# Mutating a minibinder against an archaeal nucleotidyltransferase domain

The target is a nucleotidyltransferase domain-containing protein from Euryarchaeota.

Target sequence: MFDDTNILSGVSFTLLRFLGRHYRDGYYVRELARLLEIGVGSASVSLARLADAGLVHREERGRLVIYQAAMESPLLREVKVCATLIELNPLILRLRGDGVMRAILFGSAATGDDTHESDIDLLIETDDARAVAACIASAQAGLDREISPLILTPREFRSLKIADPALYERICAGKVLIEEEP

Starting binder: SPVSLGGAVFEFEGRIYSATFYADGDRLVIVFKSMDGVPIDDDLRRRLTDEVYRAFSRKVRRVEREVRELAQ

Predicted complex (target, then binder):
Amino acid sequence: MFDDTNILSGVSFTLLRFLGRHYRDGYYVRELARLLEIGVGSASVSLARLADAGLVHREERGRLVIYQAAMESPLLREVKVCATLIELNPLILRLRGDGVMRAILFGSAATGDDTHESDIDLLIETDDARAVAACIASAQAGLDREISPLILTPREFRSLKIADPALYERICAGKVLIEEEP
Amino acid sequence: SPVSLGGAVFEFEGRIYSATFYADGDRLVIVFKSMDGVPIDDDLRRRLTDEVYRAFSRKVRRVEREVRELAQ
């Protein structure tokens, strides 16, 4: 049982990341194999396993089969968040090294509702906004999706609850990536 | 009150700026911040706006669509 749930294999993860970020569309096995540069047999086996695990939907249309992300799956949503965190990890490590006090991933990427066209929303609390902005600009070159940074001082972040309570609540519902002592 | 729709960070004329996008009714409002602490007068704001529309056109189109959807 547990050996058959290899959803973190390279092929399975690649399929889930793609389907999850294109969740409005369904795909044939040969399309996925071509787009993702994986073997058709490997893709077919992996997609069947993912369908059995409830992470993708399988629909027969004539003699062809369409696969689409099962967005109702909490596990799929967490895989999507994980995929974003993997992409962000080099940036997060550099920000931690630069003494950033708080970094929060929020918005659709934090809940797994994102698409391949979604921005990656980040709140960053820092006293050195210039260094953080330069760090983000450098990291952007290695990403397919754009980072949408909100760079605030500690005073500005504390004031946000009053100045823009809807945004503050959205940020606080996010995933904390850095939280350092004063 | 305005709804924040994200942001961008960019270099312009040797300095670093951030833009934050807001919906104010059916209008897109862009608020700029200098990461180098320089003041942003009206002329600079206009030039920064032009740069955002040029360099981030895909993001701006997406955000403008979101503004219209929120206004419905």

All structures and binding outcomes here are computed predictions, untested by experiment.

## 1. Binder position 59

Lys59, in the binder's second helix, forms salt bridges with target Asp119 and Glu146 and a hydrogen bond to Ser148. What does mutating lysine 59 to threonine do?

Prediction: Computed binding goes down sharply, and the starting design remains the parent. The model cannot place the mutant reliably. In this background, a short, neutral side chain probably cannot replace lysine's links to the acidic patch.

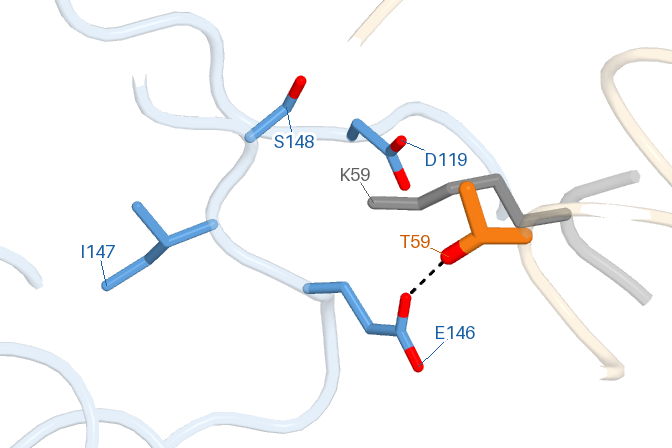
Lysine 59 (old side chain, gray) to threonine (new, orange), with target Asp119, Glu146 and Ser148 in blue. These views use one predicted model apiece and draw its polar contacts as dashes; the text follows the consensus of the predictions, so the two can differ.

## 2. Binder positions 7 and 59

Gly7, in the binder's first strand, makes a backbone hydrogen bond to target Ser148, which binder Lys59 also reaches. How does glycine 7 to leucine fare with lysine 59 to phenylalanine?

Prediction: This mutant is far less likely to bind, by the model, and is dropped. No dependable bound structure emerges. Crowding at the strand or loss of the positive charge could each be responsible.

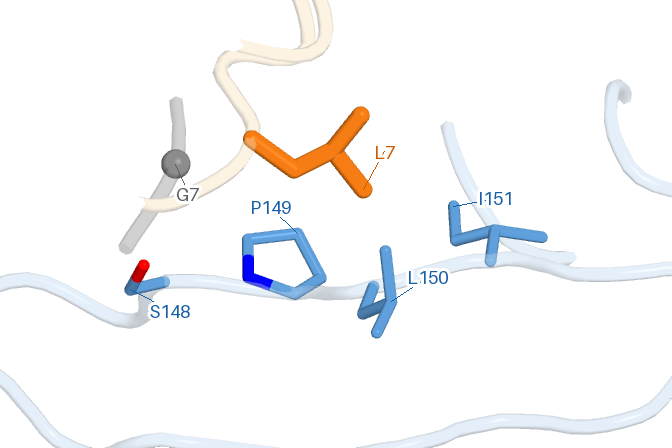
Glycine 7 to leucine, beside target Ser148, Pro149 and Leu150.

## 3. Binder positions 8 and 57

The binder's Ala8, in the first strand, grazes target Pro149, while its Ser57, in the second helix, has no lasting contact. What follows from alanine 8 to arginine plus serine 57 to proline?

Prediction: Predicted affinity increases, and this mutant becomes the parent. Arg8 forms salt bridges with target Asp119 and Glu146. Glu146 also exchanges binder Lys59 for binder Arg58, and binder Val9 gains contact with target Ile136. The new charge pairs may help, or proline may steady the start of the helix; their effects cannot be separated.

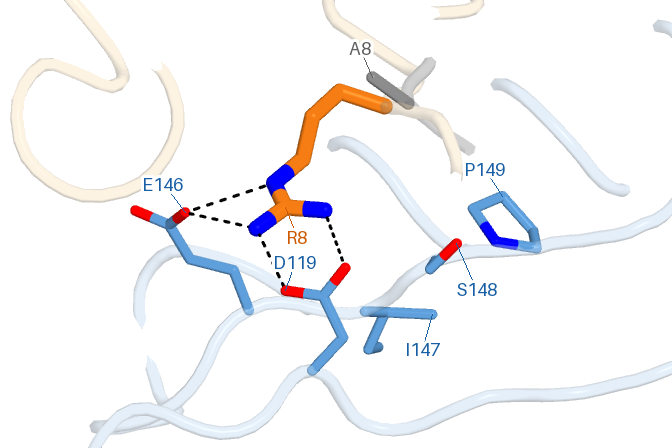
Alanine 8 to arginine, with target Asp119, Glu146 and Pro149.

## 4. Binder positions 7, 8 and 65

Binder Gly7 bonds to target Ser148, binder Arg8 pairs with target Asp119 and Glu146, and Arg65, in the binder's second helix, brushes target Glu117. What happens with glycine 7 to methionine, arginine 8 to tyrosine and arginine 65 to tyrosine?

Prediction: The set is expected to hurt badly, so the parent stays. The binding arrangement becomes uncertain, perhaps because the mutations crowd the strand while removing positive charge near an acidic surface.

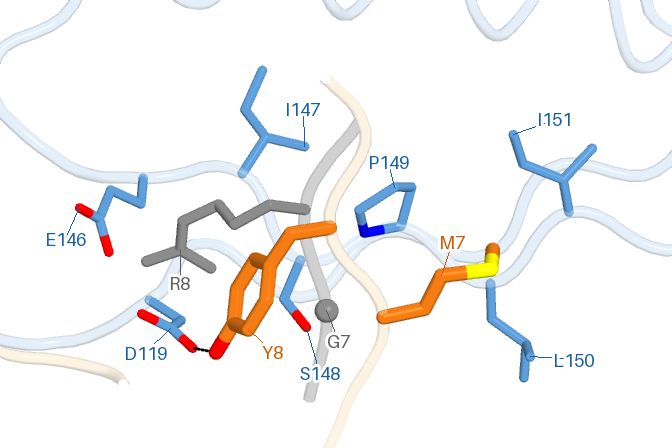
Arginine 8 to tyrosine and glycine 7 to methionine, near target Asp119, Glu146 and Ser148.

## 5. Binder positions 8, 10 and 55

Unlike the salt-bridging Arg8, binder Phe10 in the first strand and Ala55 in the first helix have no stable target partners. What is the effect of arginine 8 to tyrosine, phenylalanine 10 to valine and alanine 55 to threonine?

Prediction: Predicted affinity decreases steeply, and nothing is kept. The model finds no convincing fit. Losing the salt bridges is a plausible cause, though the other mutations might disturb the binder's own packing.

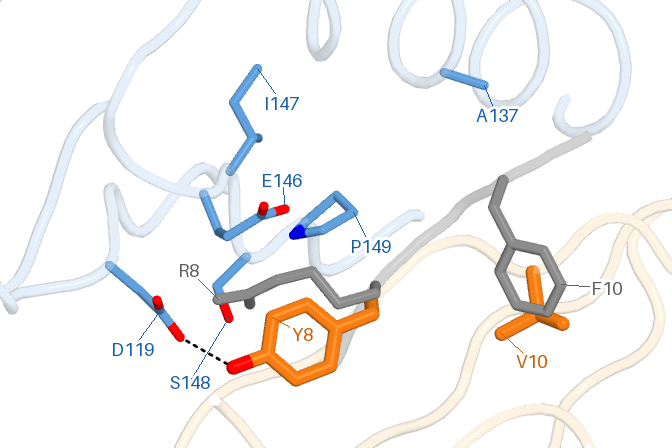
Arginine 8 to tyrosine and phenylalanine 10 to valine, with target Asp119, Ala137 and Glu146.

## 6. Binder positions 8, 9 and 59

Binder Arg8 pairs with target Asp119 and Glu146, and binder Lys59 with Asp119. Val9, in the binder's first strand, rests on target Ala133, Ile136 and Pro149. How do arginine 8 to alanine, valine 9 to alanine and lysine 59 to threonine fare together?

Prediction: Computed binding goes up greatly, making this the new parent. Thr59 hydrogen-bonds to target Asp119 and Glu146. Binder Ala9 still meets target Ala133 and Ile136, while binder Ala8 makes only glancing contact. Binder Phe56 gains target Gln140, and binder Arg58 reaches target Glu117 and the His116 backbone.

Mutant 1 also carries Ala8 and Thr59, differing from this one only at positions 9 and 57. Threonine's value thus appears to depend on its surroundings: Ala9, Pro57 or both may let the binder settle where a short side chain can reach the acids.

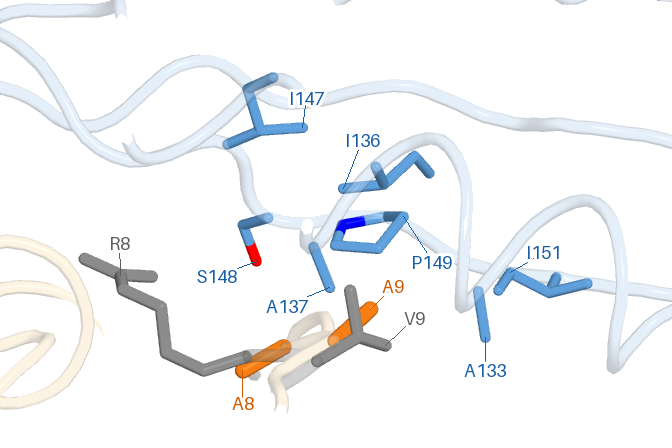
Valine 9 to alanine and arginine 8 to alanine, with target Ala133, Ile136 and Pro149.

## 7. Binder position 62

Arg62, in the binder's second helix, forms salt bridges with target Asp119 and Asp121 and a hydrogen bond to Ser148. What does arginine 62 to leucine do?

Prediction: It is predicted to destabilize the complex severely, so arginine stays. Leucine lies against target Ser118 and Asp119 but cannot make the polar bonds. The links from binder Arg58 to target Glu146 and from binder Thr59 to target Asp119 also lose a salt bridge and a hydrogen bond, respectively, suggesting that Arg62 supports a wider network.

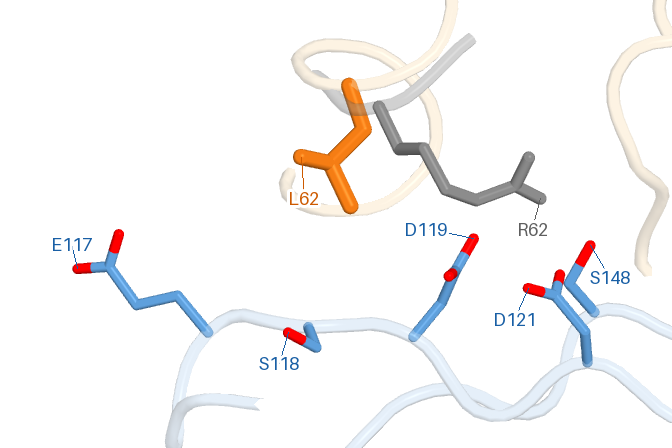
Arginine 62 to leucine, among target Ser118, Asp119, Asp121 and Ser148.

## 8. Binder positions 9, 56 and 62

Binder Ala9 touches target Ala133 and Ile136, the binder's loop residue Phe56 leans on target Gln140 and Glu146, and binder Arg62 holds the target aspartates. What comes of alanine 9 to tyrosine, phenylalanine 56 to histidine and arginine 62 to tyrosine?

Prediction: By the model, binding is much less likely, and the parent is retained. There is no trustworthy complex to inspect. Losing Arg62 may suffice, as mutant 7 suggests, and a ring at position 9 may not fit.

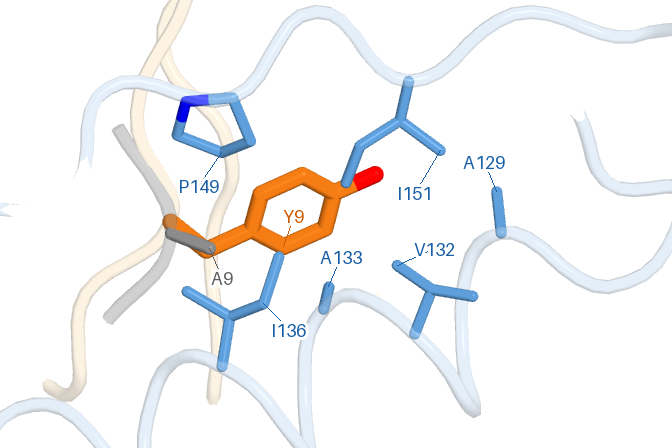
Alanine 9 to tyrosine, with the mutant laid onto the parent's pose near target Ala133, Ile136 and Pro149.

## 9. Binder position 7

Binder Gly7 holds target Ser148 through a backbone hydrogen bond. How does glycine 7 to glutamine fare alone?

Prediction: Computed binding goes down, and glycine is kept. Glutamine preserves the bond and adds contact with target Pro149. However, binder Arg58 loses its salt bridge to target Glu146, and binder Thr59 and Arg62 no longer pack against target Asp119. A side chain here may nudge the helix away.

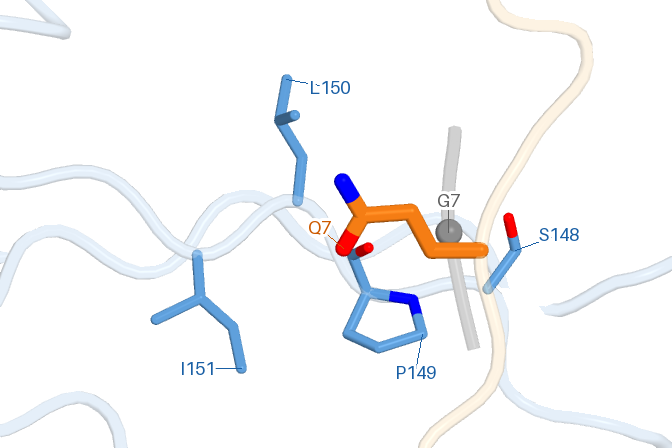
Glycine 7 to glutamine, beside target Ser148 and Pro149.

## 10. Binder positions 9, 10 and 55

Binder Ala9 sits against target Ala133 and Ile136, while binder Phe10 and Ala55 only skim target Ala137 and Glu146, respectively. What results from alanine 9 to glycine, phenylalanine 10 to leucine and alanine 55 to glycine?

Prediction: A large decrease in predicted affinity leaves the parent in place. The mutant has no well-defined docking position. Glycines may loosen the strand and helix, though no single mutation can be blamed.

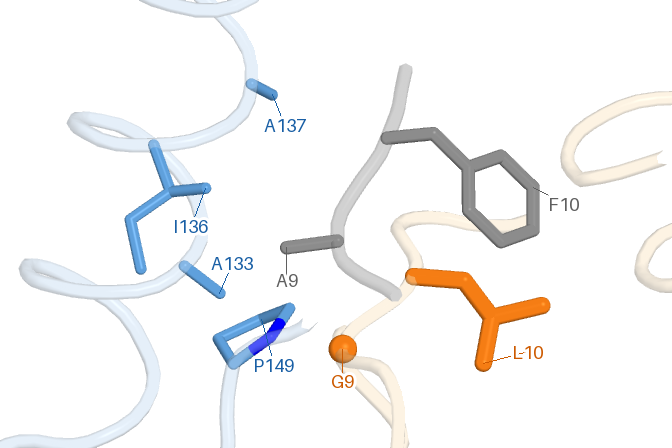
Alanine 9 to glycine and phenylalanine 10 to leucine, with target Ala133, Ile136 and Ala137.

## 11. Binder positions 10, 57 and 62

Binder Phe10 and Pro57 lightly touch target Ala137 and Glu146, respectively, and binder Arg62 bonds to target Asp119, Asp121 and Ser148. What about phenylalanine 10 to methionine, proline 57 to threonine and arginine 62 to tyrosine?

Prediction: Together they are expected to hurt greatly and are not carried forward. The modelled placement is unreliable. As in mutants 7 and 8, removing the charge at position 62 is a likely contributor.

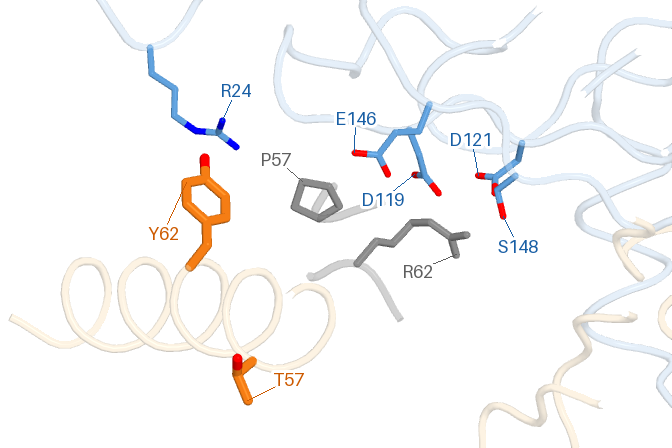
Arginine 62 to tyrosine and proline 57 to threonine, laid onto the parent's pose near target Asp119, Asp121 and Glu146.

## 12. Binder position 9

The methyl group of binder Ala9 meets Ala133 and Ile136 on a target helix. What does alanine 9 to glycine do by itself?

Prediction: The mutant is less likely to bind, by the model, so alanine remains. Gly9 trades that packing for a backbone hydrogen bond with target Pro149. Binder Gly7 loses its bond to target Ser148, and binder Ile16 shifts from target Ala134 toward Ala129 and Arg130. The methyl group probably helps keep the binder seated.

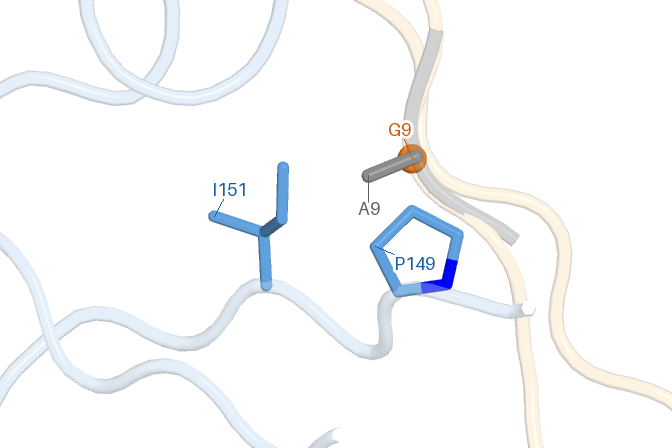
Alanine 9 to glycine, with the parent laid onto the mutant's pose beside target Pro149 and Ile151.

## 13. Binder position 4

Ser4, in the binder's first strand, makes only faint contact with target Leu150, Asp164 and Leu167. What is the effect of serine 4 to isoleucine?

Prediction: The mutation is predicted to stabilize the complex and is carried forward. Isoleucine nestles against target Leu150 and Leu167, probably covering hydrophobic surface that the small, polar serine leaves exposed.

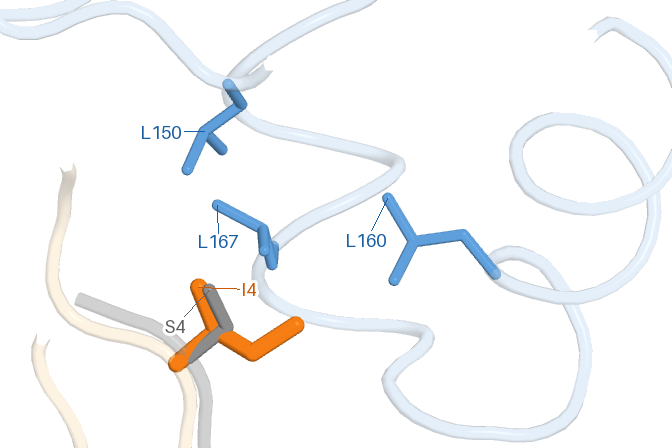
Serine 4 to isoleucine, with target Leu150, Leu160 and Leu167.

## 14. Binder positions 9, 35 and 57

Binder Ala9 contacts target Ala133 and Ile136, Met35 in a binder loop lies across target Ala129, Arg130 and Ala133, and binder Pro57 grazes target Glu146. How do alanine 9 to tryptophan, methionine 35 to glutamate and proline 57 to histidine fare?

Prediction: Computed binding falls far below that of the parent, which stays. The model settles on no clear complex. Tryptophan may be too large, and glutamate may suit methionine's largely nonpolar site poorly.

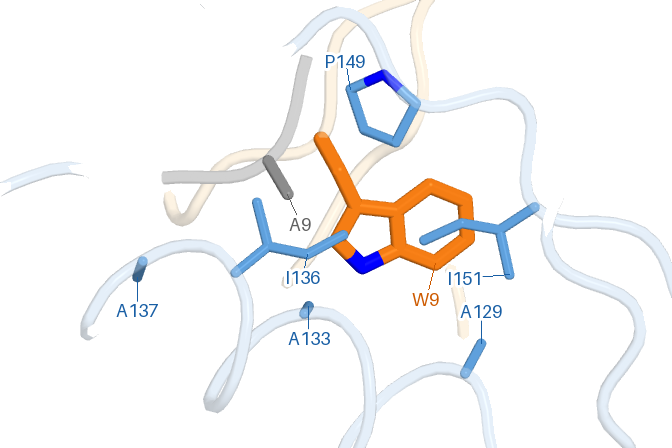
Alanine 9 to tryptophan, near target Ala133, Ile136 and Pro149.

## 15. Binder positions 4, 7 and 10

Binder Ile4 covers target Leu150 and Leu167, binder Gly7 bonds to target Ser148, and binder Phe10 brushes target Ala137. What follows from isoleucine 4 to threonine, glycine 7 to tyrosine and phenylalanine 10 to histidine?

Prediction: Predicted affinity decreases sharply, and the mutant is set aside. Its contacts are too uncertain to read, but reduced hydrophobic packing at position 4 and crowding at position 7 would fit mutants 13 and 9.

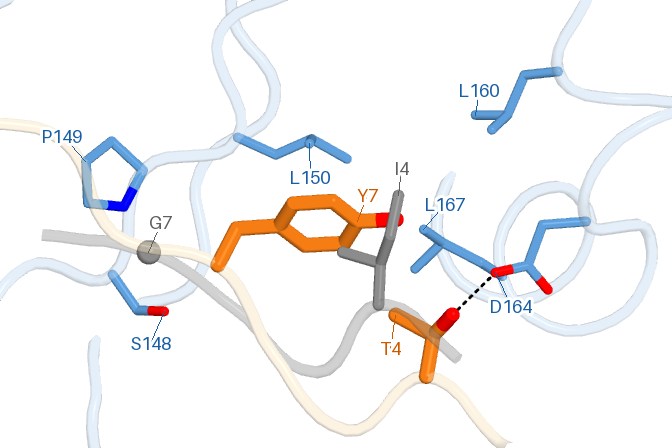
Glycine 7 to tyrosine and isoleucine 4 to threonine, with target Ser148, Leu150 and Leu167.

## What this target wants from a binder

The best design is mutant 13, predicted to bind far better than the start. It carries serine 4 to isoleucine, valine 9 to alanine, serine 57 to proline and lysine 59 to threonine.

Final binder: SPVILGGAAFEFEGRIYSATFYADGDRLVIVFKSMDGVPIDDDLRRRLTDEVYRAFPRTVRRVEREVRELAQ

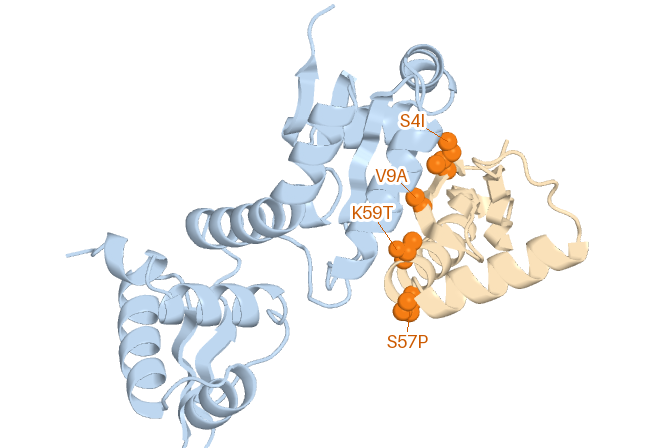
The final complex, with the target pale blue, the binder pale orange and side chains that differ from the start as orange spheres.

Along the binder's first strand, the predictions favor a hydrophobic side chain at position 4 for target Leu150 and Leu167, glycine at 7 beside target Ser148, and a small nonpolar residue at 9 against target Ala133 and Ile136.

On the second helix, they favor positive charges and hydrogen-bond donors facing target Glu117, Asp119, Asp121 and Glu146. Binder Arg62 has the clearest support, accompanied by Arg58, Thr59 and Arg61. Binder Ile16, Met35 and Phe56 add packing, and binder Asp36 pairs with target Arg130, though none of these four is tested alone.

The predictions argue against bulk at binder position 7, glycine at 9 and losing Arg62. Large rings at 9 also look unfavorable, though they appear only in combinations. Thr59 is favored only in designs that also carry Ala9 and Pro57, so these are best kept together.